User: The target is an HTH arsR-type domain-containing protein from Caldisericota, possibly just one domain of it: MKEAKEVFNVLSSELSIRILRLVVGRGEPVCVCEFATALERPSYEISKSLKQLRKISFLCSKRRGKYNYYSVQKINDAAKAVVFDVVAKLKDEIFKEDLNRFVKEVCSVKKR

The starting design is a 65-residue minibinder: GEEEEEEVIEILEEQARALKAIEQVPRFSEETKRRLSEAMRALRRVWYRENPELFEEAMRRIEEQ

Co-folded model of the target and the binder:
Amino acid sequence: MKEAKEVFNVLSSELSIRILRLVVGRGEPVCVCEFATALERPSYEISKSLKQLRKISFLCSKRRGKYNYYSVQKINDAAKAVVFDVVAKLKDEIFKEDLNRFVKEVCSVKKR
Amino acid sequence: GEEEEEEVIEILEEQARALKAIEQVPRFSEETKRRLSEAMRALRRVWYRENPELFEEAMRRIEEQ
């Protein structure tokens, strides 16, 4: 229960929900700069949200070369399951646009 | 104890704030707002089931005010 404030903040935050939805929809780890490009938001805002999401164990990070990559941390409690279940079902155009920008602008550029 | 009851009171207050805040997110559809609001209510039920006596006592204290 001591993380409840942070969980409610996540559920009411546009940026946090877009981060979670992108990771769930992408299915692969994502780094700060890739989030910033896909979500069209400054890296400092992304980093702040990722720090919070790691603090409550929604995401974990792993270093790959020079950058940290974020992915869904394994869910082993009912509260986190509620959050990820709702996130996976969100279908607004903004979530589709976020994923499309990721595929077009991030994956294409990195093929060099 | 009294500290645990205060934590539950804070949870109820944060739920109310978050429910109001999600209504003010202009880029989310009404369906998305509804689903996120339902998730917030479901979380309260998850935590209630973990310690129903604590939640009932905290709610009683709120109503007595």
């Amino acid at each position: 229960m001591k993380e409840a404030k942070e969980v409610f903040n996540v559920l009411s935050s546009e940026l946090s929900i877009r981060i979670l939805r992108l990771v769930v929809g992408r299915g692969e780890p994502v780094c700060v700069c890739e989030f910033a490009t896909a979500l069209e938001r400054p890296s400092y805002e992304i980093s702040k949200s990722l720090k919070q999401l790691r603090k409550i164990s929604f995401l974990c990070s792993k270093r790959r070369g020079k950058y940290n990559y974020y992915s869904v941390q394994k869910i082993n409690d009912a509260a986190k399951a509620v959050v990820f279940d709702v996130v996976a079902k969100l279908k607004d155009e903004i979530f589709k646009e976020d994923l499309n920008r990721f595929v077009k602008e991030v994956c294409s550029v990195k093929k060099r | 104890g009294e500290e645990e009851e205060e934590e539950v009171i804070e949870i109820l207050e944060e739920q109310a704030r978050a429910l109001k805040a999600i209504e003010q997110v202009p880029r989310f559809s009404e369906e998305t707002k509804r689903r996120l609001s339902e998730a917030m209510r479901a979380l309260r039920r998850v935590w209630y089931r973990e310690n129903p006596e604590l939640f009932e006592e905290a709610m009683r204290r709120i109503e007595e005010q």

How does it sit?

Expert: All structures and binding effects here are predicted, not measured. The binder's first two helices lie against a largely hydrophobic target surface that includes Phe8, Leu11, Ala79 and Val86. The loop between them reaches the target's Glu14, Asp92 and Phe95.

User: What happens with I22V, V25M and M40L?

Expert: The modelled interface improves, and this mutant becomes the template. In the binder's loop, Val25 touched only the target's Glu14, while the longer Met25 also reaches Ser12, Ser13 and Ile17. Val22 gives up the target's Ser12 and just grazes Leu11; Leu40 also loses Ser12 but keeps Phe8 and Leu11. Methionine's reach may help, though no change is tested alone.

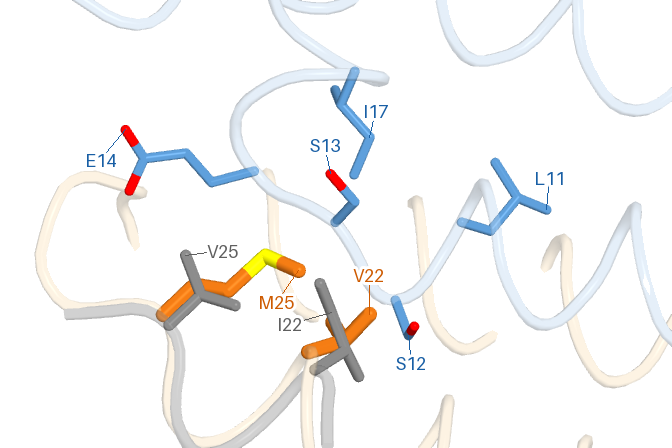
V25M and I22V near target residues Leu11 to Glu14 and Ile17, with old side chains gray, new ones orange and the target's blue. These views use one predicted model apiece and draw its polar contacts as dashes; only those that persist from model to model count as bonds in the text.

User: And E14V with Q15Y, in the first helix?

Expert: Together they improve the modelled interface, so both join the template. The binder's Glu14 touched the target's Lys5, Phe8 and Asn9, hydrogen-bonding to the last; Val14 keeps only Lys5. Tyr15 meets the target's Phe8 as glutamine did, and an aromatic ring may suit that partner better. The binder's Arg27 also regains a salt bridge to the target's Glu14, so the credit is uncertain.

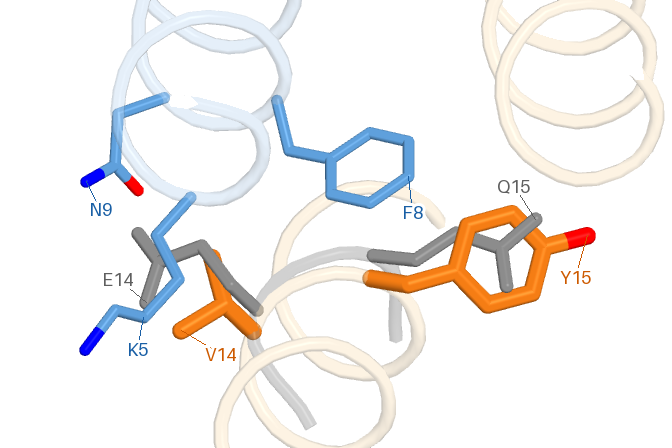
E14V and Q15Y beside the target's Lys5, Phe8 and Asn9.

User: What about I11L, R35T and L36E?

Expert: The modelled interface deteriorates. Leu11 keeps isoleucine's contacts with the target's Ala4, Lys5 and Phe8, while position 35 shifts from the target's Leu90 to Val86. Glu36 puts a charge where leucine met the target's hydrophobic Ile17, a plausible cost.

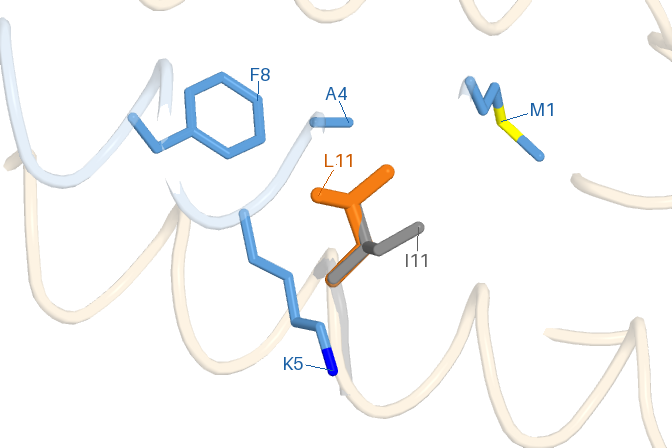
I11L with the target's Met1, Ala4, Lys5 and Phe8.

User: T32L, L36F and R44Y, in the second helix?

Expert: Here the modelled interface deteriorates sharply. Leu32 touches the target's Asp92 and Phe95, but loses threonine's hydrogen bond to Asp92 and its contact with Leu90. Phe36 adds the target's Leu11 and Val86 to Ile17, and position 44 still only grazes Phe8. The lost bond or the extra bulk may be responsible.

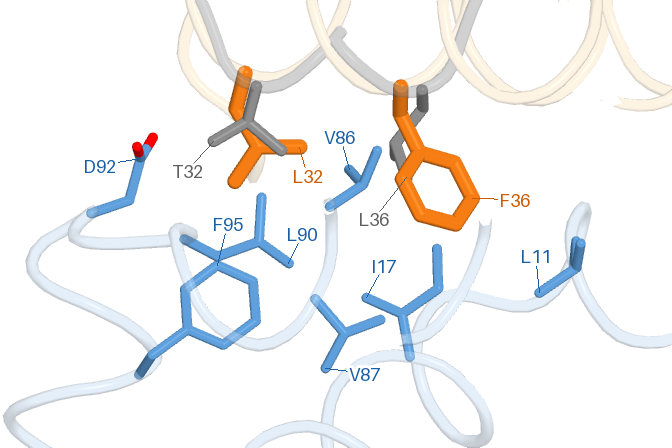
L36F and T32L among the target's Leu11, Ile17, Val86, Leu90, Asp92 and Phe95.

User: How do R27L, F28Y and R44S fare?

Expert: They bring a large deterioration in the modelled interface. The binder's Phe28 nestled among the target's Glu14, Ile17, Arg18, Ile94 and Phe95; tyrosine retains only Glu14. Leu27 loses arginine's salt bridge to that glutamate and its contact with Ile94. Ser44 touches the target's Phe8, but the loop's losses probably dominate.

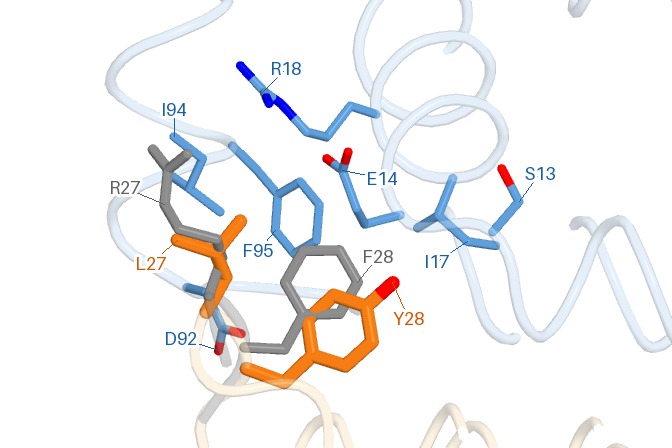
F28Y and R27L near the target's Glu14, Ile17, Arg18, Ile94 and Phe95.

User: R35L with L43I?

Expert: The pair makes the modelled interface deteriorate. Leu35 stays against the target's Leu90, as arginine did. The binder's Leu43 touched the target's Val7, Phe8, Leu11, Ala79, Val82 and Val83, whereas isoleucine, which branches nearer the backbone, misses Leu11 and Val83.

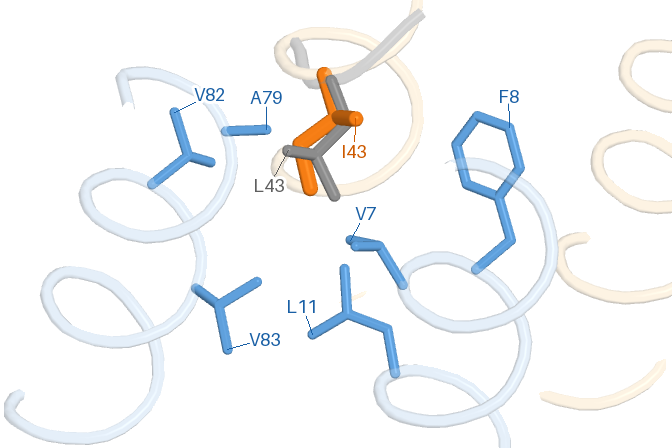
L43I among the target's Val7, Phe8, Leu11, Ala79, Val82 and Val83.

User: And L43I with I11V?

Expert: Again the modelled interface deteriorates. Val11 keeps isoleucine's partners, but Ile43 misses the same two target residues. The binder's Trp47 also loses the target's Val7, Phe8 and Ala79, suggesting looser packing nearby.

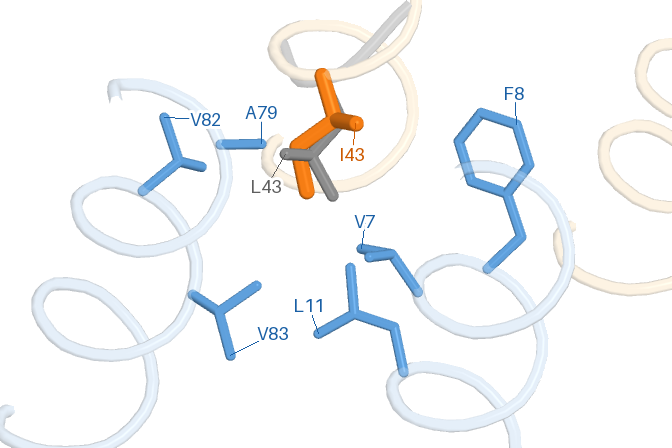
L43I facing the target's Val7, Phe8, Leu11, Ala79, Val82 and Val83.

User: L43I with N51H?

Expert: This combination also deteriorates the modelled interface. His51, in the binder's second loop, rests on the target's Met1, which asparagine only brushed. Ile43 again misses the target's Leu11 and Val83. As the shared change it is the likely cause, though it never appears alone.

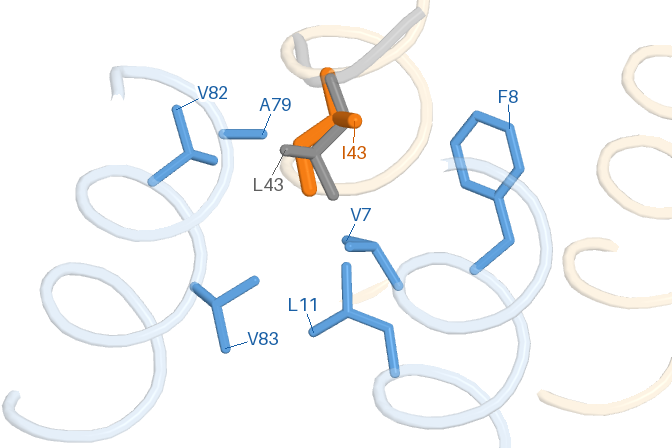
L43I and the surrounding target residues, including Leu11 and Val83.

User: What about L43V and W47L?

Expert: The modelled interface holds about level, and the template stays. Val43 also misses the target's Leu11 and Val83, while Leu47 keeps tryptophan's contacts with Met1, Ala4 and Phe8 but loses Val7 and Ala79. The binder's Ala39 newly touches Leu11. The contacts don't explain this tolerance, and it shows that losing Leu11 and Val83 cannot fully account for the isoleucine results.

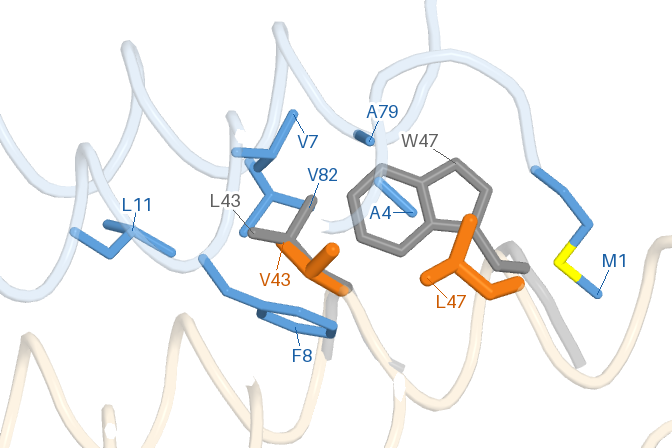
L43V and W47L by the target's Met1, Ala4, Val7, Phe8, Leu11, Ala79 and Val82.

User: F28Y with L54I?

Expert: The result is a deterioration of the modelled interface. Of phenylalanine's target partners, Tyr28 keeps only Phe95, perhaps because its hydroxyl fits poorly in that pocket. The binder's Met25 and Arg27 lose contacts too. In the third helix, Ile54 drops leucine's faint touch on the target's Met1.

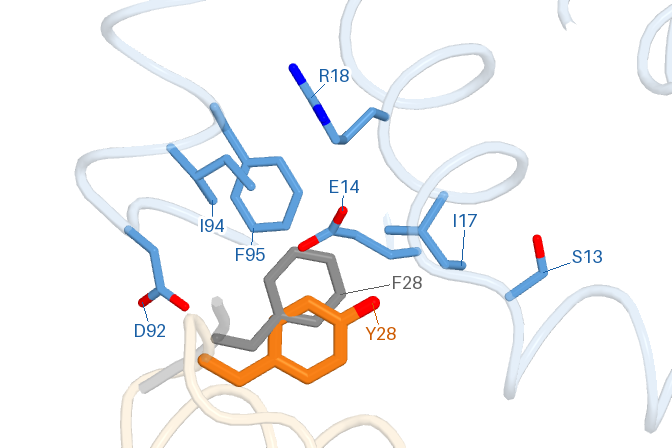
F28Y near the target's Glu14, Ile17, Arg18, Ile94 and Phe95.

User: S29D and R35K?

Expert: With these, the modelled interface deteriorates markedly. The binder's Ser29 hydrogen-bonded to the target's Asp92 through both backbone and side chain. Asp29 keeps only the backbone bond and sets one negative charge beside another. Lys35 preserves arginine's contact with the target's Leu90, so repulsion seems the likelier cause.

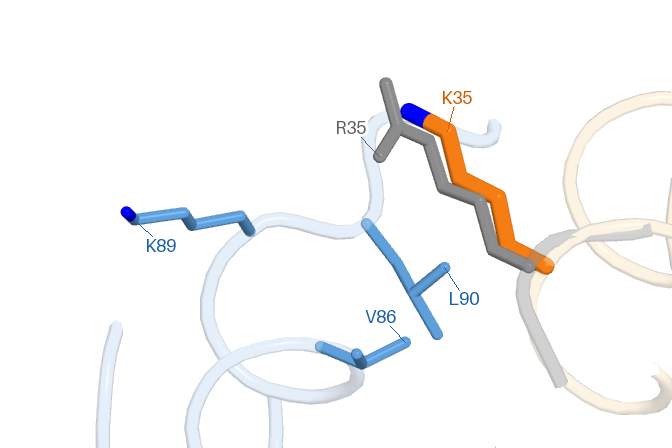
R35K beside the target's Val86, Lys89 and Leu90.

User: Y15L, R27N and A39G?

Expert: The modelled interface deteriorates with this trio. Leu15 still meets the target's Phe8, though without an aromatic ring. Asn27 trades the salt bridge to the target's Glu14 for a hydrogen bond and loses Ile94. Gly39 scarcely reaches the target's Val86, where alanine rested, and may loosen the helix. Any of them could contribute.

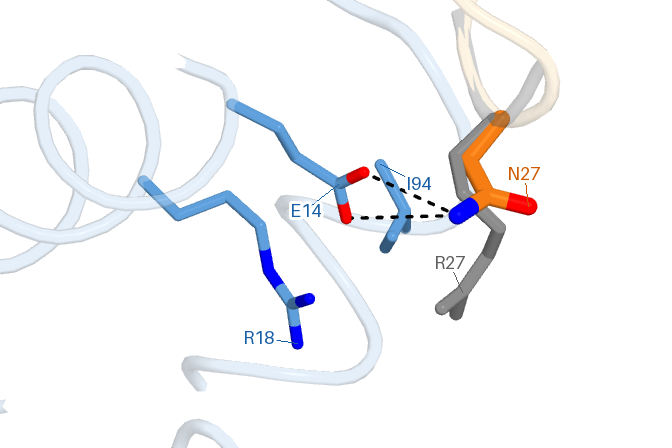
R27N with the target's Glu14, Arg18 and Ile94.

User: Y15R, F28I and S29A?

Expert: A steep deterioration of the modelled interface follows. Arg15 retains tyrosine's contact with the target's Phe8, but Ile28 reaches only Phe95, and Ala29 lacks the hydroxyl that bonded to Asp92. Weakening two neighbouring loop anchors at once may explain the size of the loss.

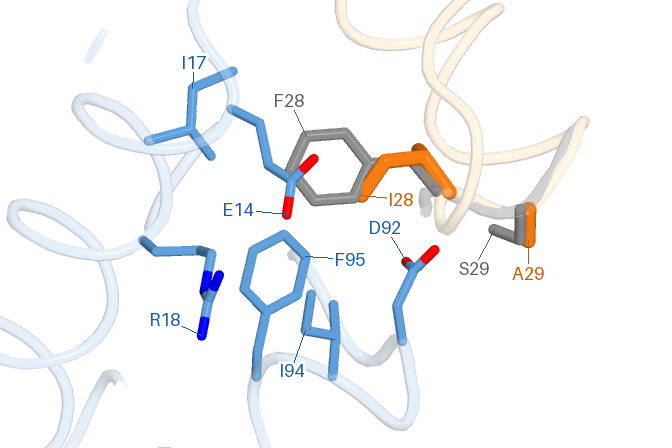
F28I and S29A near the target's Glu14, Ile17, Arg18, Asp92, Ile94 and Phe95.

User: A21V and T32D?

Expert: That mutant's modelled interface deteriorates. Val21, in the first helix, meets the target's Ser12 more fully than alanine did. Asp32 keeps the target's Leu90 and bonds to the backbone of Lys91 and Asp92, but it replaces threonine's neutral hydroxyl with a charge that probably repels Asp92.

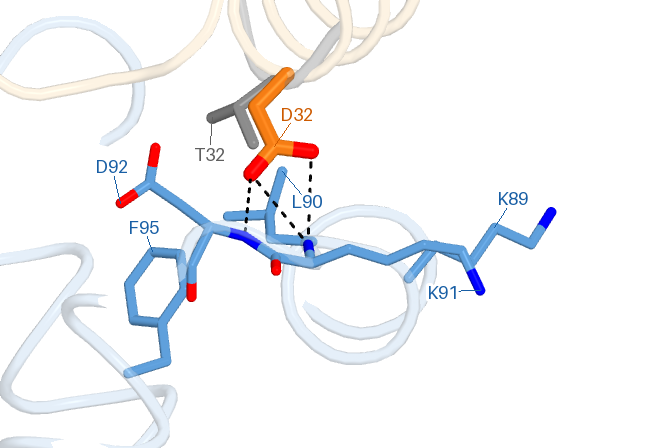
T32D beside target residues Lys89 to Asp92 and Phe95.

User: A18W and M25W?

Expert: The modelled interface deteriorates greatly. Trp18 leaves alanine's partner, the target's Phe8, for Leu11 and Ser12, hydrogen-bonding to the Leu11 backbone. Trp25 adds the target's Glu14 and Ile17 to Ser12 and Ser13. Yet the binder's Val22, Arg27 and Phe28 each lose a contact, suggesting that the large rings crowd their neighbours.

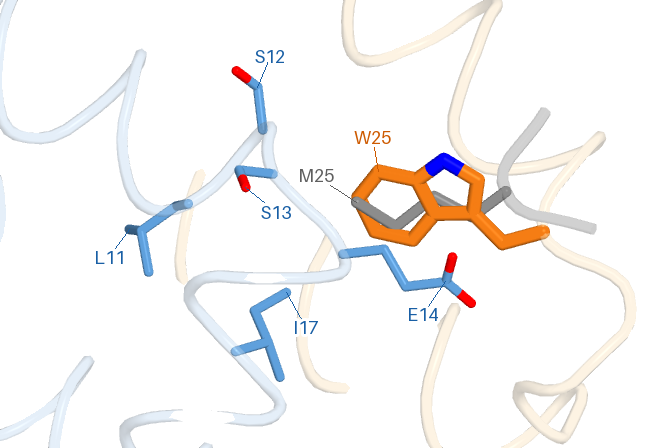
M25W against target residues Leu11 to Glu14 and Ile17.

User: F28D and A42P?

Expert: The modelled interface deteriorates severely, and no reliable pose emerges, so the new contacts are unknown. Aspartate replaces the binder's pocket-filling ring with a charge near the target's Glu14. Proline, replacing an alanine that only skimmed the target's Val82, could disrupt the second helix.

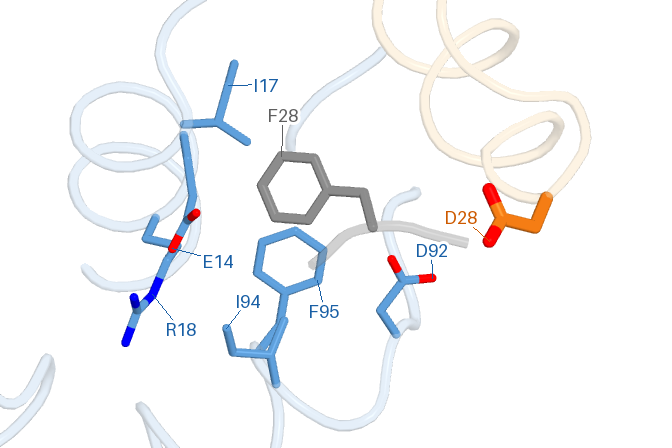
F28D laid onto the template's pose, near the target's Glu14, Ile17, Arg18, Ile94 and Phe95.

User: Which design comes out best?

Expert: The template carrying E14V, Q15Y, I22V, V25M and M40L. Its modelled interface is greatly improved over the start and is confidently predicted. Its sequence is: GEEEEEEVIEILEVYARALKAVEQMPRFSEETKRRLSEALRALRRVWYRENPELFEEAMRRIEEQ

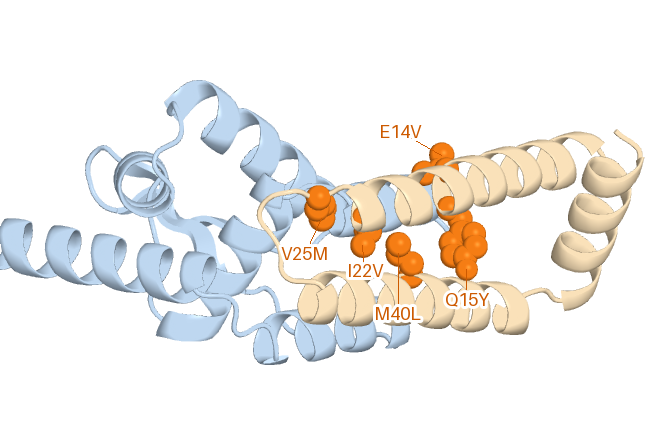
The whole final complex, with the target pale blue, the binder pale orange and side chains that differ from the start as orange spheres.

User: So what does this target want from a binder?

Expert: The predictions favor hydrophobic cover around the target's Phe8 and Leu11, supplied by the binder's Ile11, Tyr15, Leu40, Leu43 and Trp47, although the Val43 and Leu47 pairing is tolerated. In and beside the loop, they favor Met25 along the target's Ser12 and Ser13, Arg27 opposite Glu14, Phe28 in the pocket by Ile17 and Phe95, and neutral hydroxyls at binder positions 29 and 32 for Asp92.

They disfavor negative charges near the target's Asp92 or Ile17, replacements for the binder's Phe28, isoleucine at 43, paired tryptophans at 18 and 25, and glycine or proline in the second helix. Because every change comes with others, these preferences are inferences, firmest where they recur.